# Mutational series of a minibinder against a Bacillales tetratricopeptide repeat protein

The binder covered a long, mostly helical surface of a tetratricopeptide repeat protein from Bacillales, where hydrophobic patches lay among charged side chains. It was a 93-residue minibinder with three helices. All structures and outcomes reflect how a computational model judged the interface, and none was measured in a laboratory.

Target sequence: MDKNQQGIEFMQQGKYEEAAKVFNEAIEENPKEPVAYINFGNVLTAVGETEKAIKFYKKAIELDENAAAAYYSLGNLYYESDAKLVEAKDMFEKAIRLGLENSDAYFMLGLTLMALDQPKLAMPYLQRTVELSPEDVDARFQYALCLANAELYDELINQLNLVVEQDPGHADAYYNLGVAFAGYREDPQAAITYFEKALEAQPDHMLAAHGKKLMEEMNAE

Starting design: SEAEDIARAEARAAEFRAEIAAIMREFSGLVGRRAPGEEIWAAWLRAMRANRKLKLLYIRMRRAAKRRAQRKHRLLDNPEIARMIRRLLGDED

Modelled complex:
């Protein structure tokens, strides 16, 4: 059995010491191969040794500057720090340029751009994520918020309806439907209904509570 | 440091919550003076943006907290493993 495969199986069982030993053996057999360094980094990530994990991913990149998986792994660690969101973006962009074109990579780049408040740049990556993984409620919701930023309100409503169809407890999706019907569709009764659904899903949703009250006050005249 | 990162994230969350609260007070003023619908719509879009930023920050904070909770694994307490890591990274003892 390949030692990298064996180590991955140990990790799936939570046997991190055994995984580390096997990945070390893989490194000893092929010290210039980046894969075992990435896998060892993944062990360190799993046990919360973030600083050491970064060193292993960087070592993999030193060995092969085209190791897309190492850039992706760095991106995920940088993403967790608000101070390192630009670095996360750069790592995810690099991974994708090197051919890592799966829905997870597109989603993480899209999320990072949204966290950087760049929804125009995020939109094509989130659209691609939804195309590749239509069941991903989180990706669909973020794509919908990009549509709101682009003032594409009919498609926003369509996507938000798909979100709540897949997740009937999605309070923020109901809130945003309420906003779209209040302002764009100018249908205050529908807006109130959606704000009520947001509150049913999350009783302490402040914006939905306020939106409902506002629409009720405007209609009382 | 990790403590500094936590404090920074909490301070950032408080800023976003304060921004949302300010927009909610703005709504009351806009309704009271019967502001044009365009102005009310613009305020709601700003609230949507602020809420998005807050929720994304909470997601990152929760992921970081889960990772800290998982650090209870004692991998590096094994001296063989600790030495292995130092050697593989080129660190001299």
């Amino acid at each position: 059995m390949d030692k990298n495969q064996q180590g991955i199986e140990f990790m799936q069982q939570g046997k991190y010491e055994e995984a580390a030993k096997v990945f070390n053996e893989a490194i000893e057999e092929n010290p210039k191969e980046p894969v075992a360094y990435i896998n060892f980094g993944n062990v360190l990530t799993a046990v919360g040794e973030t600083e050491k994990a970064i060193k292993f991913y960087k070592k993999a990149i030193e060995l092969d500057e085209n190791a897309a998986a190492a850039y992706y792994s760095l991106g995920n660690l940088y993403y967790e720090s608000d101070a390192k969101l630009v670095e996360a973006k750069d790592m995810f962009e690099k991974a994708i340029r090197l051919g890592l074109e799966n829905s997870d990579a597109y989603f993480m780049l899209g999320l990072t751009l949204m966290a950087l408040d760049q929804p125009k740049l995020a939109m094509p990556y989130l659209q691609r994520t939804v195309e590749l993984s239509p069941e991903d409620v989180d990706a669909r919701f973020q794509y919908a918020l990009c549509l709101a930023n682009a003032e594409l309100y009919d498609e926003l409503i369509n996507q938000l309806n798909l979100v709540v169809e897949q997740d009937p407890g999605h309070a923020d999706a109901y809130y945003n439907l309420g906003v779209a019907f209040a302002g764009y569709r100018e249908d205050p009764q529908a807006a109130i209904t959606y704000f009520e659904k947001a509150l049913e899903a999350q009783p302490d949703h402040m914006l939905a509570a306020h939106g409902k009250k506002l629409m009720e006050e405007m209609n009382a005249e | 440091s990790e403590a500094e990162d936590i404090a920074r994230a909490e301070a950032r969350a408080a800023e976003f919550r304060a921004e949302i609260a300010a927009i909610m007070r703005e709504f009351s003023g806009l309704v009271g003076r019967r502001a044009p619908g365009e102005e009310i719509w613009a305020a709601w879009l700003r609230a949507m943006r602020a809420n998005r930023k807050l929720k994304l920050l909470y997601i990152r904070m929760r992921r970081a907290a889960k990772r800290r909770a998982q650090r209870k694994h004692r991998l590096l307490d094994n001296p063989e493993i600790a030495r292995m890591i130092r050697r593989l990274l080129g660190d001299e003892d």

Each variant added two binder mutations to the best design so far and was compared with it. Mutations were carried forward only where stated.

## 1. Met48→Val and Leu89→Trp

Weaker binding was computed for Met48→Val with Leu89→Trp. In binder helix 2, Met48 had reached target Leu145, Asn176 and Val179, whereas the shorter valine met only target Tyr175. In helix 3, Trp89 kept leucine's contacts with target Lys55 and Phe56, which made lost packing at position 48 the likelier cause.

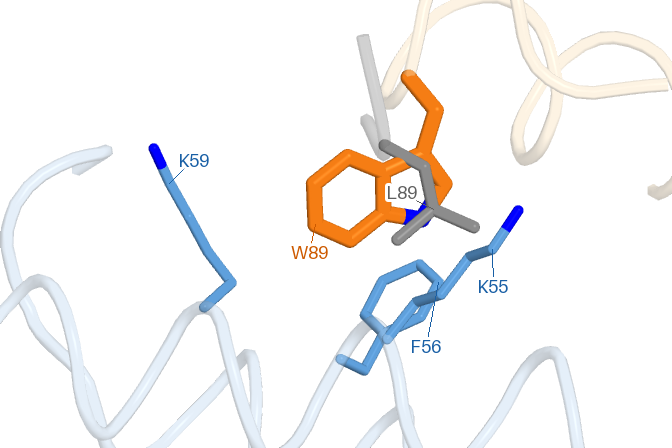
Leu89→Trp beside target Lys55, Phe56 and Lys59, with the old side chain gray, the new one orange and target residues blue. Here and below, any dashes link polar atoms that lie close in one sampled model; the text goes by what most predictions agree on, which may be fewer bonds.

## 2. Val31→Glu and Arg60→Leu

The predicted verdict on Val31→Glu with Arg60→Leu was reduced binding. Glu31, in helix 1, brought a negative charge close to target Glu217. Leu60, in helix 2, still touched target Tyr79 but lost the salt bridge to target Asp82, and binder Arg63 lost its own to target Glu80. Both repulsion and missing ion pairs may have contributed.

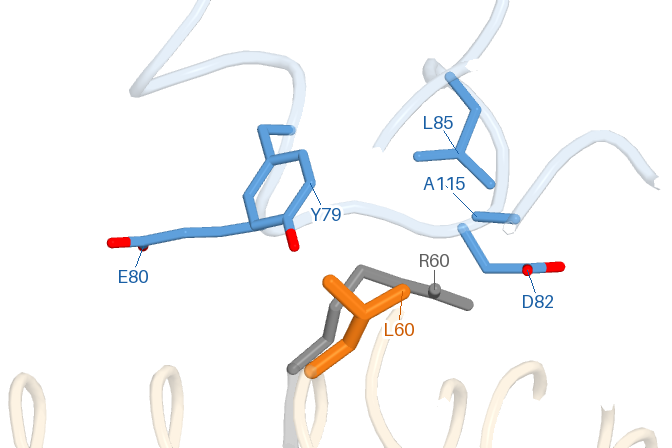
Arg60→Leu with target Tyr79, Glu80, Asp82 and Leu85.

## 3. Arg60→Glu and Glu80→Asn

With Arg60→Glu and Glu80→Asn in place, the binder was predicted to bind far more loosely. Glu60 put an acid where arginine had paired with target Asp82, probably a poor match for this acidic patch, and binder Arg63 again lost its contacts. In binder helix 3, Asn80 gave up a salt bridge to target Lys21.

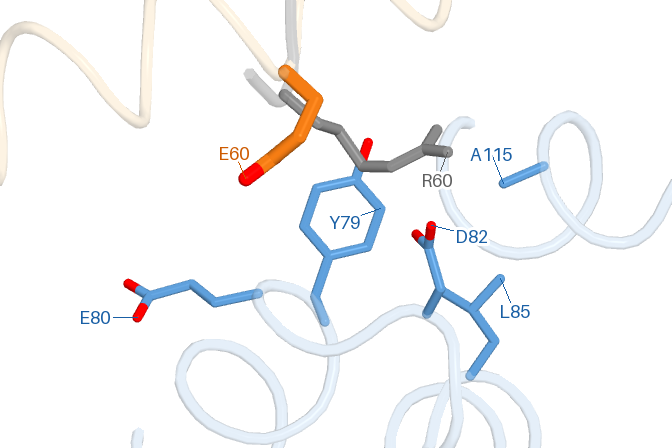
Arg60→Glu with target Tyr79, Glu80, Asp82 and Leu85.

## 4. Val31→Trp and Arg52→Gln

Val31→Trp with Arg52→Gln, set against the best design so far, gave a predicted tie. Trp31 extended its packing from target Leu214 to Met215 and Met218. Gln52, in helix 2, traded a salt bridge with target Asp117 for a hydrogen bond to target Gln142, while binder Lys53 took over the bridge. Gains and losses may have cancelled.

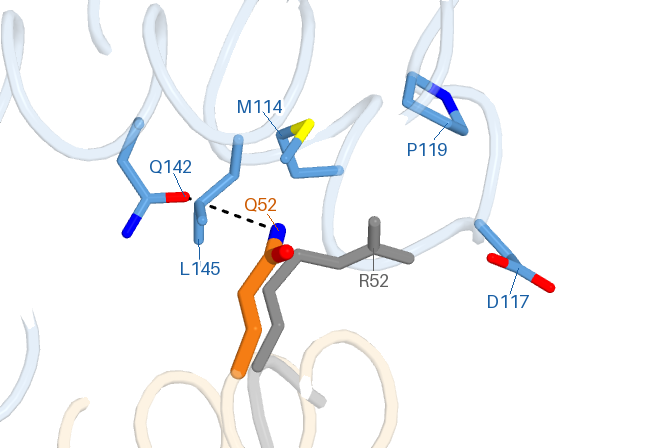
Arg52→Gln among target Met114, Asp117, Gln142 and Leu145.

## 5. Arg60→Phe and Arg67→Trp

Much weaker binding was computed for Arg60→Phe with Arg67→Trp. These helix 2 arginines had formed salt bridges to target Asp82 and Glu80, respectively, and Arg67 had hydrogen-bonded to the backbone of target Thr45. Phe60 rested against target Glu80, and Trp67 only grazed target Ala46. Aromatic bulk apparently could not replace the polar interactions.

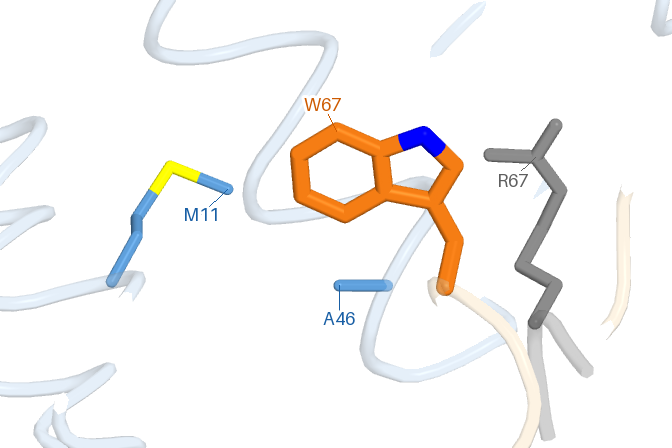
Arg67→Trp near target Met11 and Ala46, with the old binder laid onto the new pose.

## 6. Arg71→Lys and Leu88→Ala

For Arg71→Lys with Leu88→Ala, the predicted verdict was improved binding. Lys71, late in helix 2, lay against target Gly48 without arginine's hydrogen bond to its backbone. Ala88, in helix 3, retained target Phe56 but lost target Asn24, Ile27 and Phe40. These sparser contacts did not explain the gain. Both mutations were carried forward.

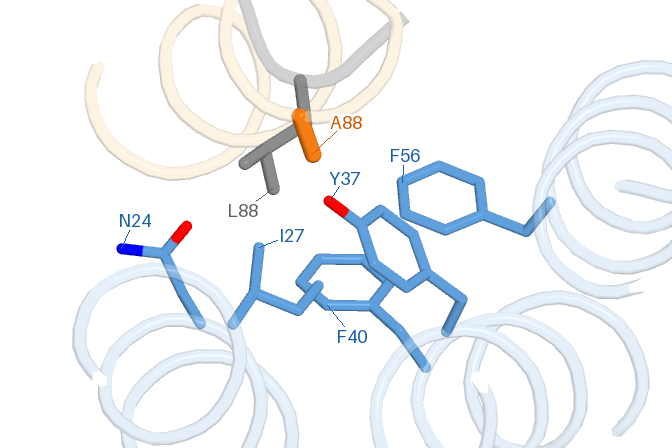
Leu88→Ala with target Asn24, Ile27, Phe40 and Phe56.

## 7. Arg34→Lys and Met48→Gln

Once Arg34→Lys and Met48→Gln were introduced, modelled binding loosened. Lys34, in a binder loop, gained a salt bridge to target Glu221. Gln48 hydrogen-bonded to target Asn176 but no longer touched target Val179. As with valine earlier, this suggested that the site suited methionine's combination of length and hydrophobicity.

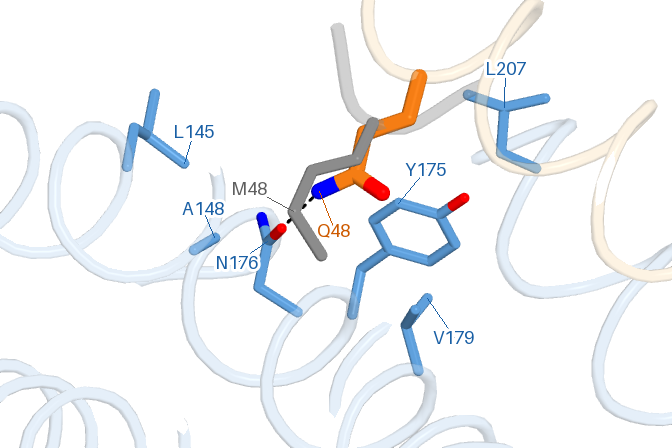
Met48→Gln among target Leu145, Tyr175, Asn176 and Val179.

## 8. Trp41→Val and Arg49→His

Against Trp41→Val with Arg49→His, the predicted advantage went to the best design so far. In helix 2, Trp41 had spanned target Tyr153, Val179, Gly183 and Tyr184, of which valine reached only Gly183. His49 replaced a salt bridge to target Asp117 with a hydrogen bond to target Asn149. Losing the broad ring plausibly mattered, although its effect was not isolated.

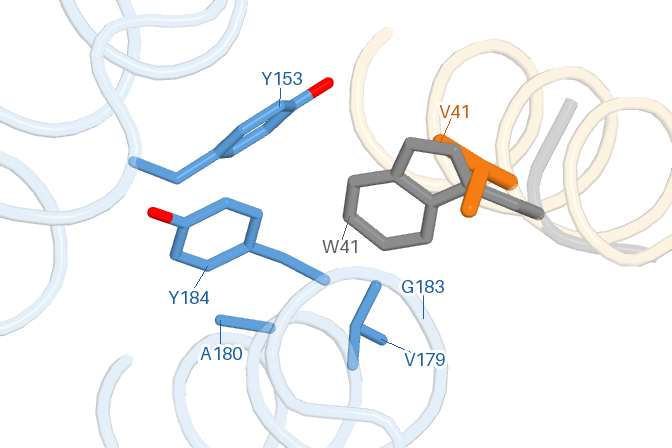
Trp41→Val with target Tyr153, Val179, Gly183 and Tyr184.

## 9. Lys53→Asn and Ala88→Ile

Essentially unaltered binding was computed for Lys53→Asn with Ala88→Ile. Position 53, in helix 2, stayed at the fringe of the interface. Ile88 added contacts with target Ile27, Tyr37 and Phe40, so filling this hydrophobic patch more completely seemed to offer little.

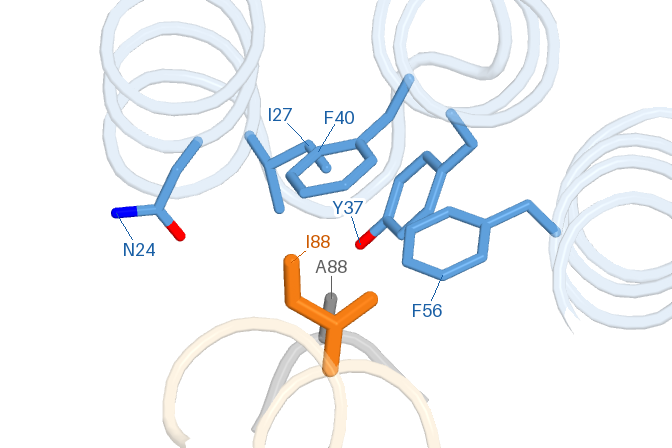
Ala88→Ile with target Ile27, Tyr37, Phe40 and Phe56.

## 10. Met24→Glu and His73→Pro

The computed verdict on Met24→Glu with His73→Pro was reduced binding. In helix 1, Met24 had lain against target Met206, Leu207 and His210, which the charged glutamate scarcely reached. Pro73 lost histidine's contacts with target Tyr16 and Val47 and may have disturbed the end of helix 2. Either change could have been responsible.

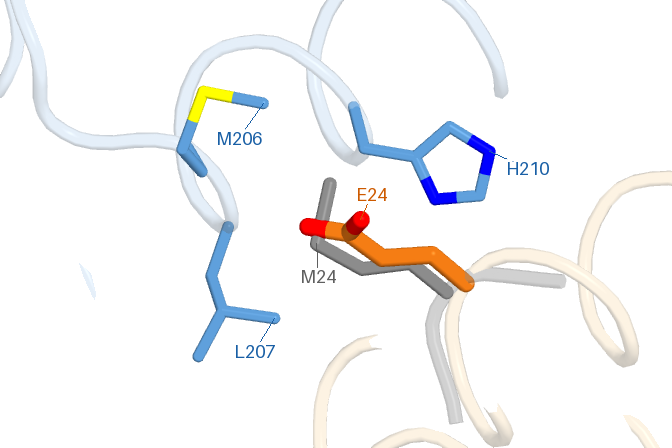
Met24→Glu beside target Met206, Leu207 and His210.

## 11. Arg60→Pro and Arg87→Lys

Carrying Arg60→Pro and Arg87→Lys, the binder was predicted to hold the target far more loosely. Pro60 lost target Tyr79, Asp82 and Leu85, and binder Met48 also lost its packing. Proline lacks a backbone amide hydrogen and may have distorted helix 2. A salt bridge from Lys87, in helix 3, to target Glu28 did not make up the difference.

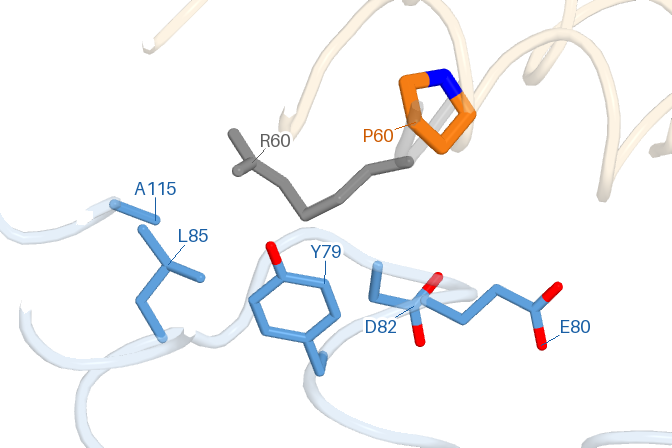
Arg60→Pro with target Tyr79, Asp82 and Leu85.

## 12. Ala47→Leu and Lys53→Gln

Ala47→Leu with Lys53→Gln held the predicted advantage over the best design so far. In helix 2, Leu47 packed against target Leu207, which alanine had only brushed. Gln53 replaced a marginal lysine contact with hydrogen bonds to the backbone of target Met114 and Ala115, which the shorter asparagine had not made. Either could have helped, and both were kept.

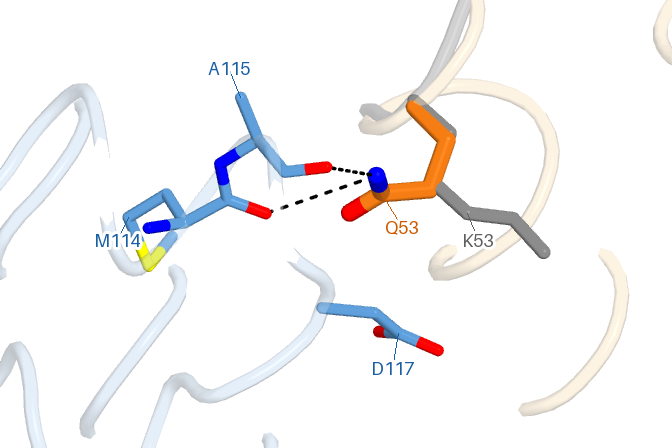
Lys53→Gln beside target Met114, Ala115 and Asp117.

## 13. Leu57→Phe and Leu76→Val

Binding was computed to be about the same for Leu57→Phe with Leu76→Val. Phe57, in helix 2, made fuller contact with target Asp82, although a ring offers a carboxylate little. Val76, in the loop before helix 3, preserved leucine's contacts with target Glu49 and Lys52, suggesting that a smaller side chain sufficed.

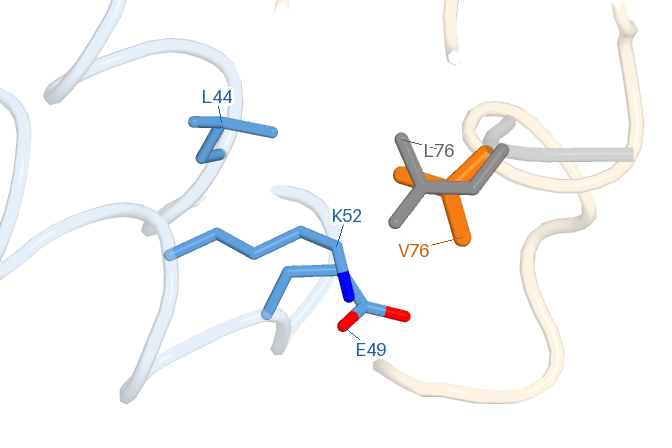
Leu76→Val near target Leu44, Glu49 and Lys52.

## 14. Trp44→Phe and Ile81→Leu

The predicted verdict on Trp44→Phe with Ile81→Leu was essentially unchanged binding. Phe44, in helix 2, retained target Val179, Ala182 and Leu214 and exchanged target Gly211 for Met215. Leu81, in helix 3, kept target Lys21 and added target Glu17. Both conservative replacements appeared to preserve the packing.

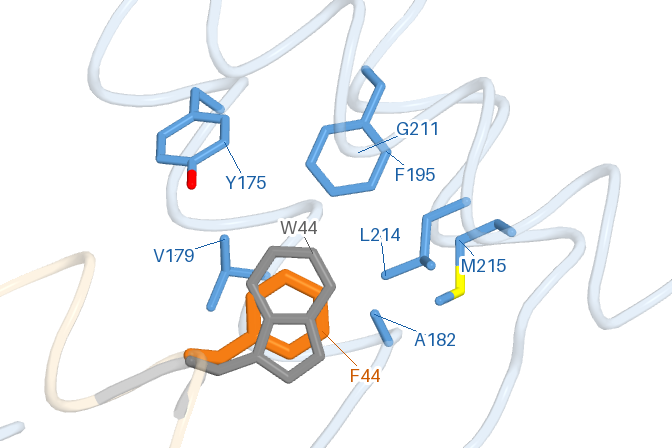
Trp44→Phe among target Val179, Ala182, Gly211, Leu214 and Met215.

## 15. Ile59→Arg and Lys71→Arg

Once Ile59→Arg and Lys71→Arg were introduced, the binder was predicted to bind more tightly. Ile59, in helix 2, had made no stable contact, whereas arginine reached target Leu111 and formed a salt bridge with target Asp138. Restored Arg71 regained its hydrogen bond to the backbone of target Gly48. New hydrogen bonds from binder Asp5, Arg52 and Arg63 may also have helped. Both mutations were carried forward.

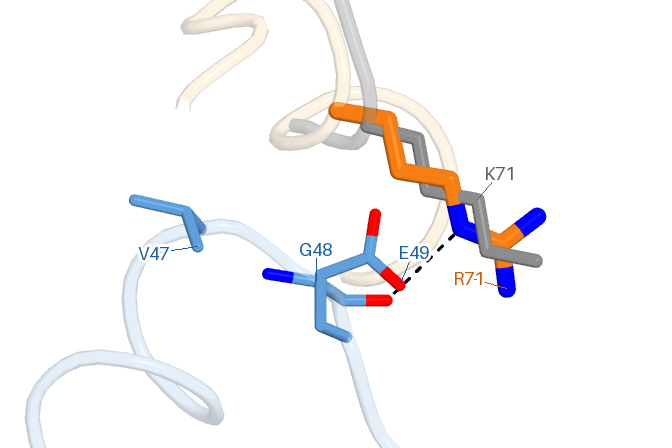
Lys71→Arg beside target Val47, Gly48 and Glu49.

## 16. Arg60→Lys and Leu76→Phe

Against Arg60→Lys with Leu76→Phe, the best design so far had the predicted advantage. Lys60 kept arginine's partners, including the salt bridge to target Asp82, and Phe76 kept leucine's. Binder Arg87 lost its salt bridge to target Glu28, but contacts at the mutated positions did not explain the decline.

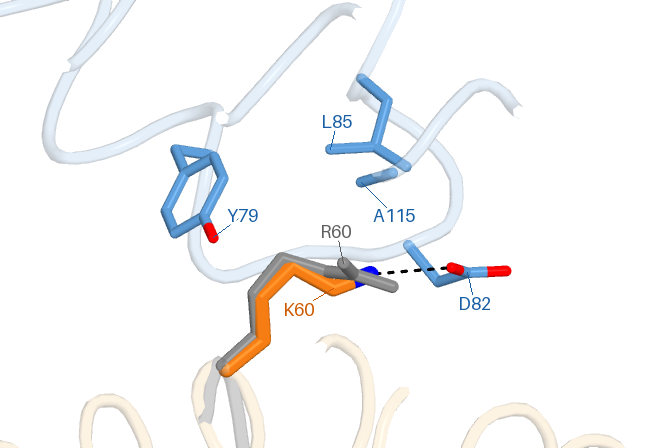
Arg60→Lys with target Tyr79, Asp82 and Leu85.

## 17. Ile81→Glu and Asp91→Leu

Weaker binding was computed for Ile81→Glu with Asp91→Leu. Glu81 lost isoleucine's packing against target Lys21 and only skimmed target Glu17, another acid. Position 91, in the binder's tail, lost a marginal contact with target Lys55. The change at position 81 seemed the more probable cause.

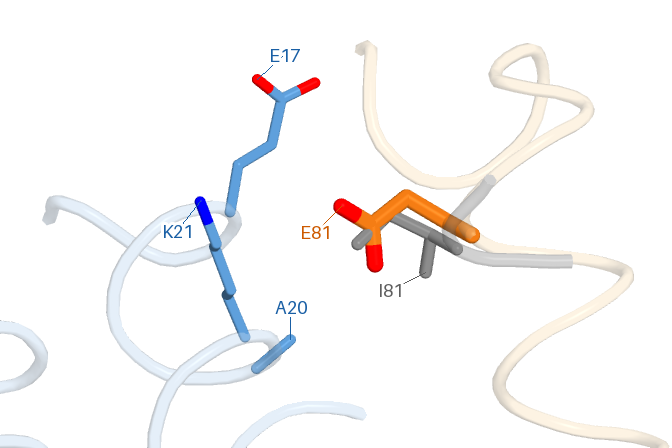
Ile81→Glu near target Glu17, Ala20 and Lys21.

## 18. Arg67→Thr and Leu76→Asn

For Arg67→Thr with Leu76→Asn, the predicted verdict was little change in binding. Thr67 lost target Thr45 and Gly48, but replaced the salt bridge to target Glu80 with a hydrogen bond, which may have sufficed. Asn76 still lay against target Glu49 and Lys52.

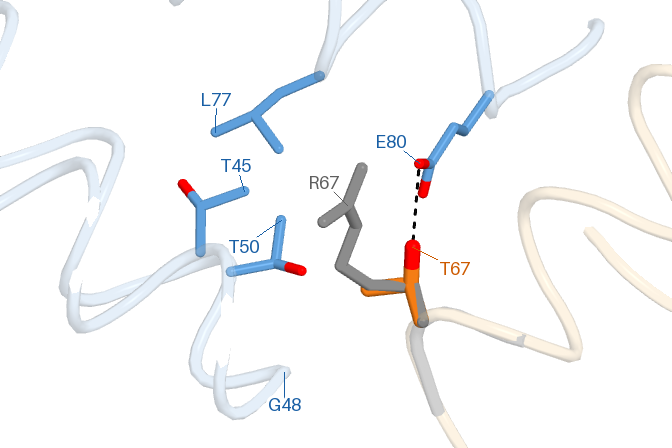
Arg67→Thr with target Thr45, Gly48 and Glu80.

## Final design and target preferences

Variant 15 was the best overall, with predicted binding far better than the start and a confidently modelled interface. It differed from the start by Ala47→Leu, Lys53→Gln, Ile59→Arg and Leu88→Ala.

Final design: SEAEDIARAEARAAEFRAEIAAIMREFSGLVGRRAPGEEIWAAWLRLMRANRQLKLLYRRMRRAAKRRAQRKHRLLDNPEIARMIRRALGDED

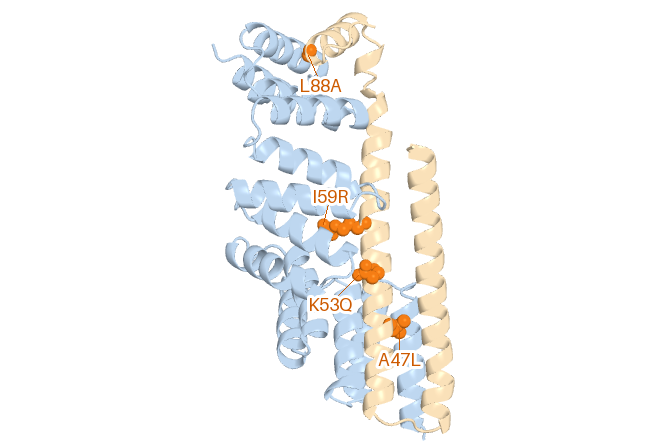
The final complex, with the target pale blue, the binder pale orange and side chains that differ from the start as orange spheres.

Because mutations came in pairs, preferences at single positions remained inferences. Binder helix 2 carried most of the interface. Against the hydrophobic surface around target Val179 and Leu207, the predictions favored tryptophan at binder position 41, an aromatic ring at 44, leucine at 47 and methionine at 48, supported by Met24 from helix 1.

Along the target's acidic middle, they favored binder Arg59 facing target Asp138, Arg60 facing target Asp82, and Gln53 reaching the target backbone. Every variant that replaced Arg60 fared worse, even with lysine. In helix 3, they favored an aliphatic residue at 81, while alanine sufficed at 88. Smaller polar residues were tolerated at binder positions 67 and 76.

The predictions disfavored glutamate at binder positions 24, 31, 60 and 81, valine in place of the larger side chains at 41 and 48, and proline in helix 2. Additional contacts alone did not reliably improve predicted binding.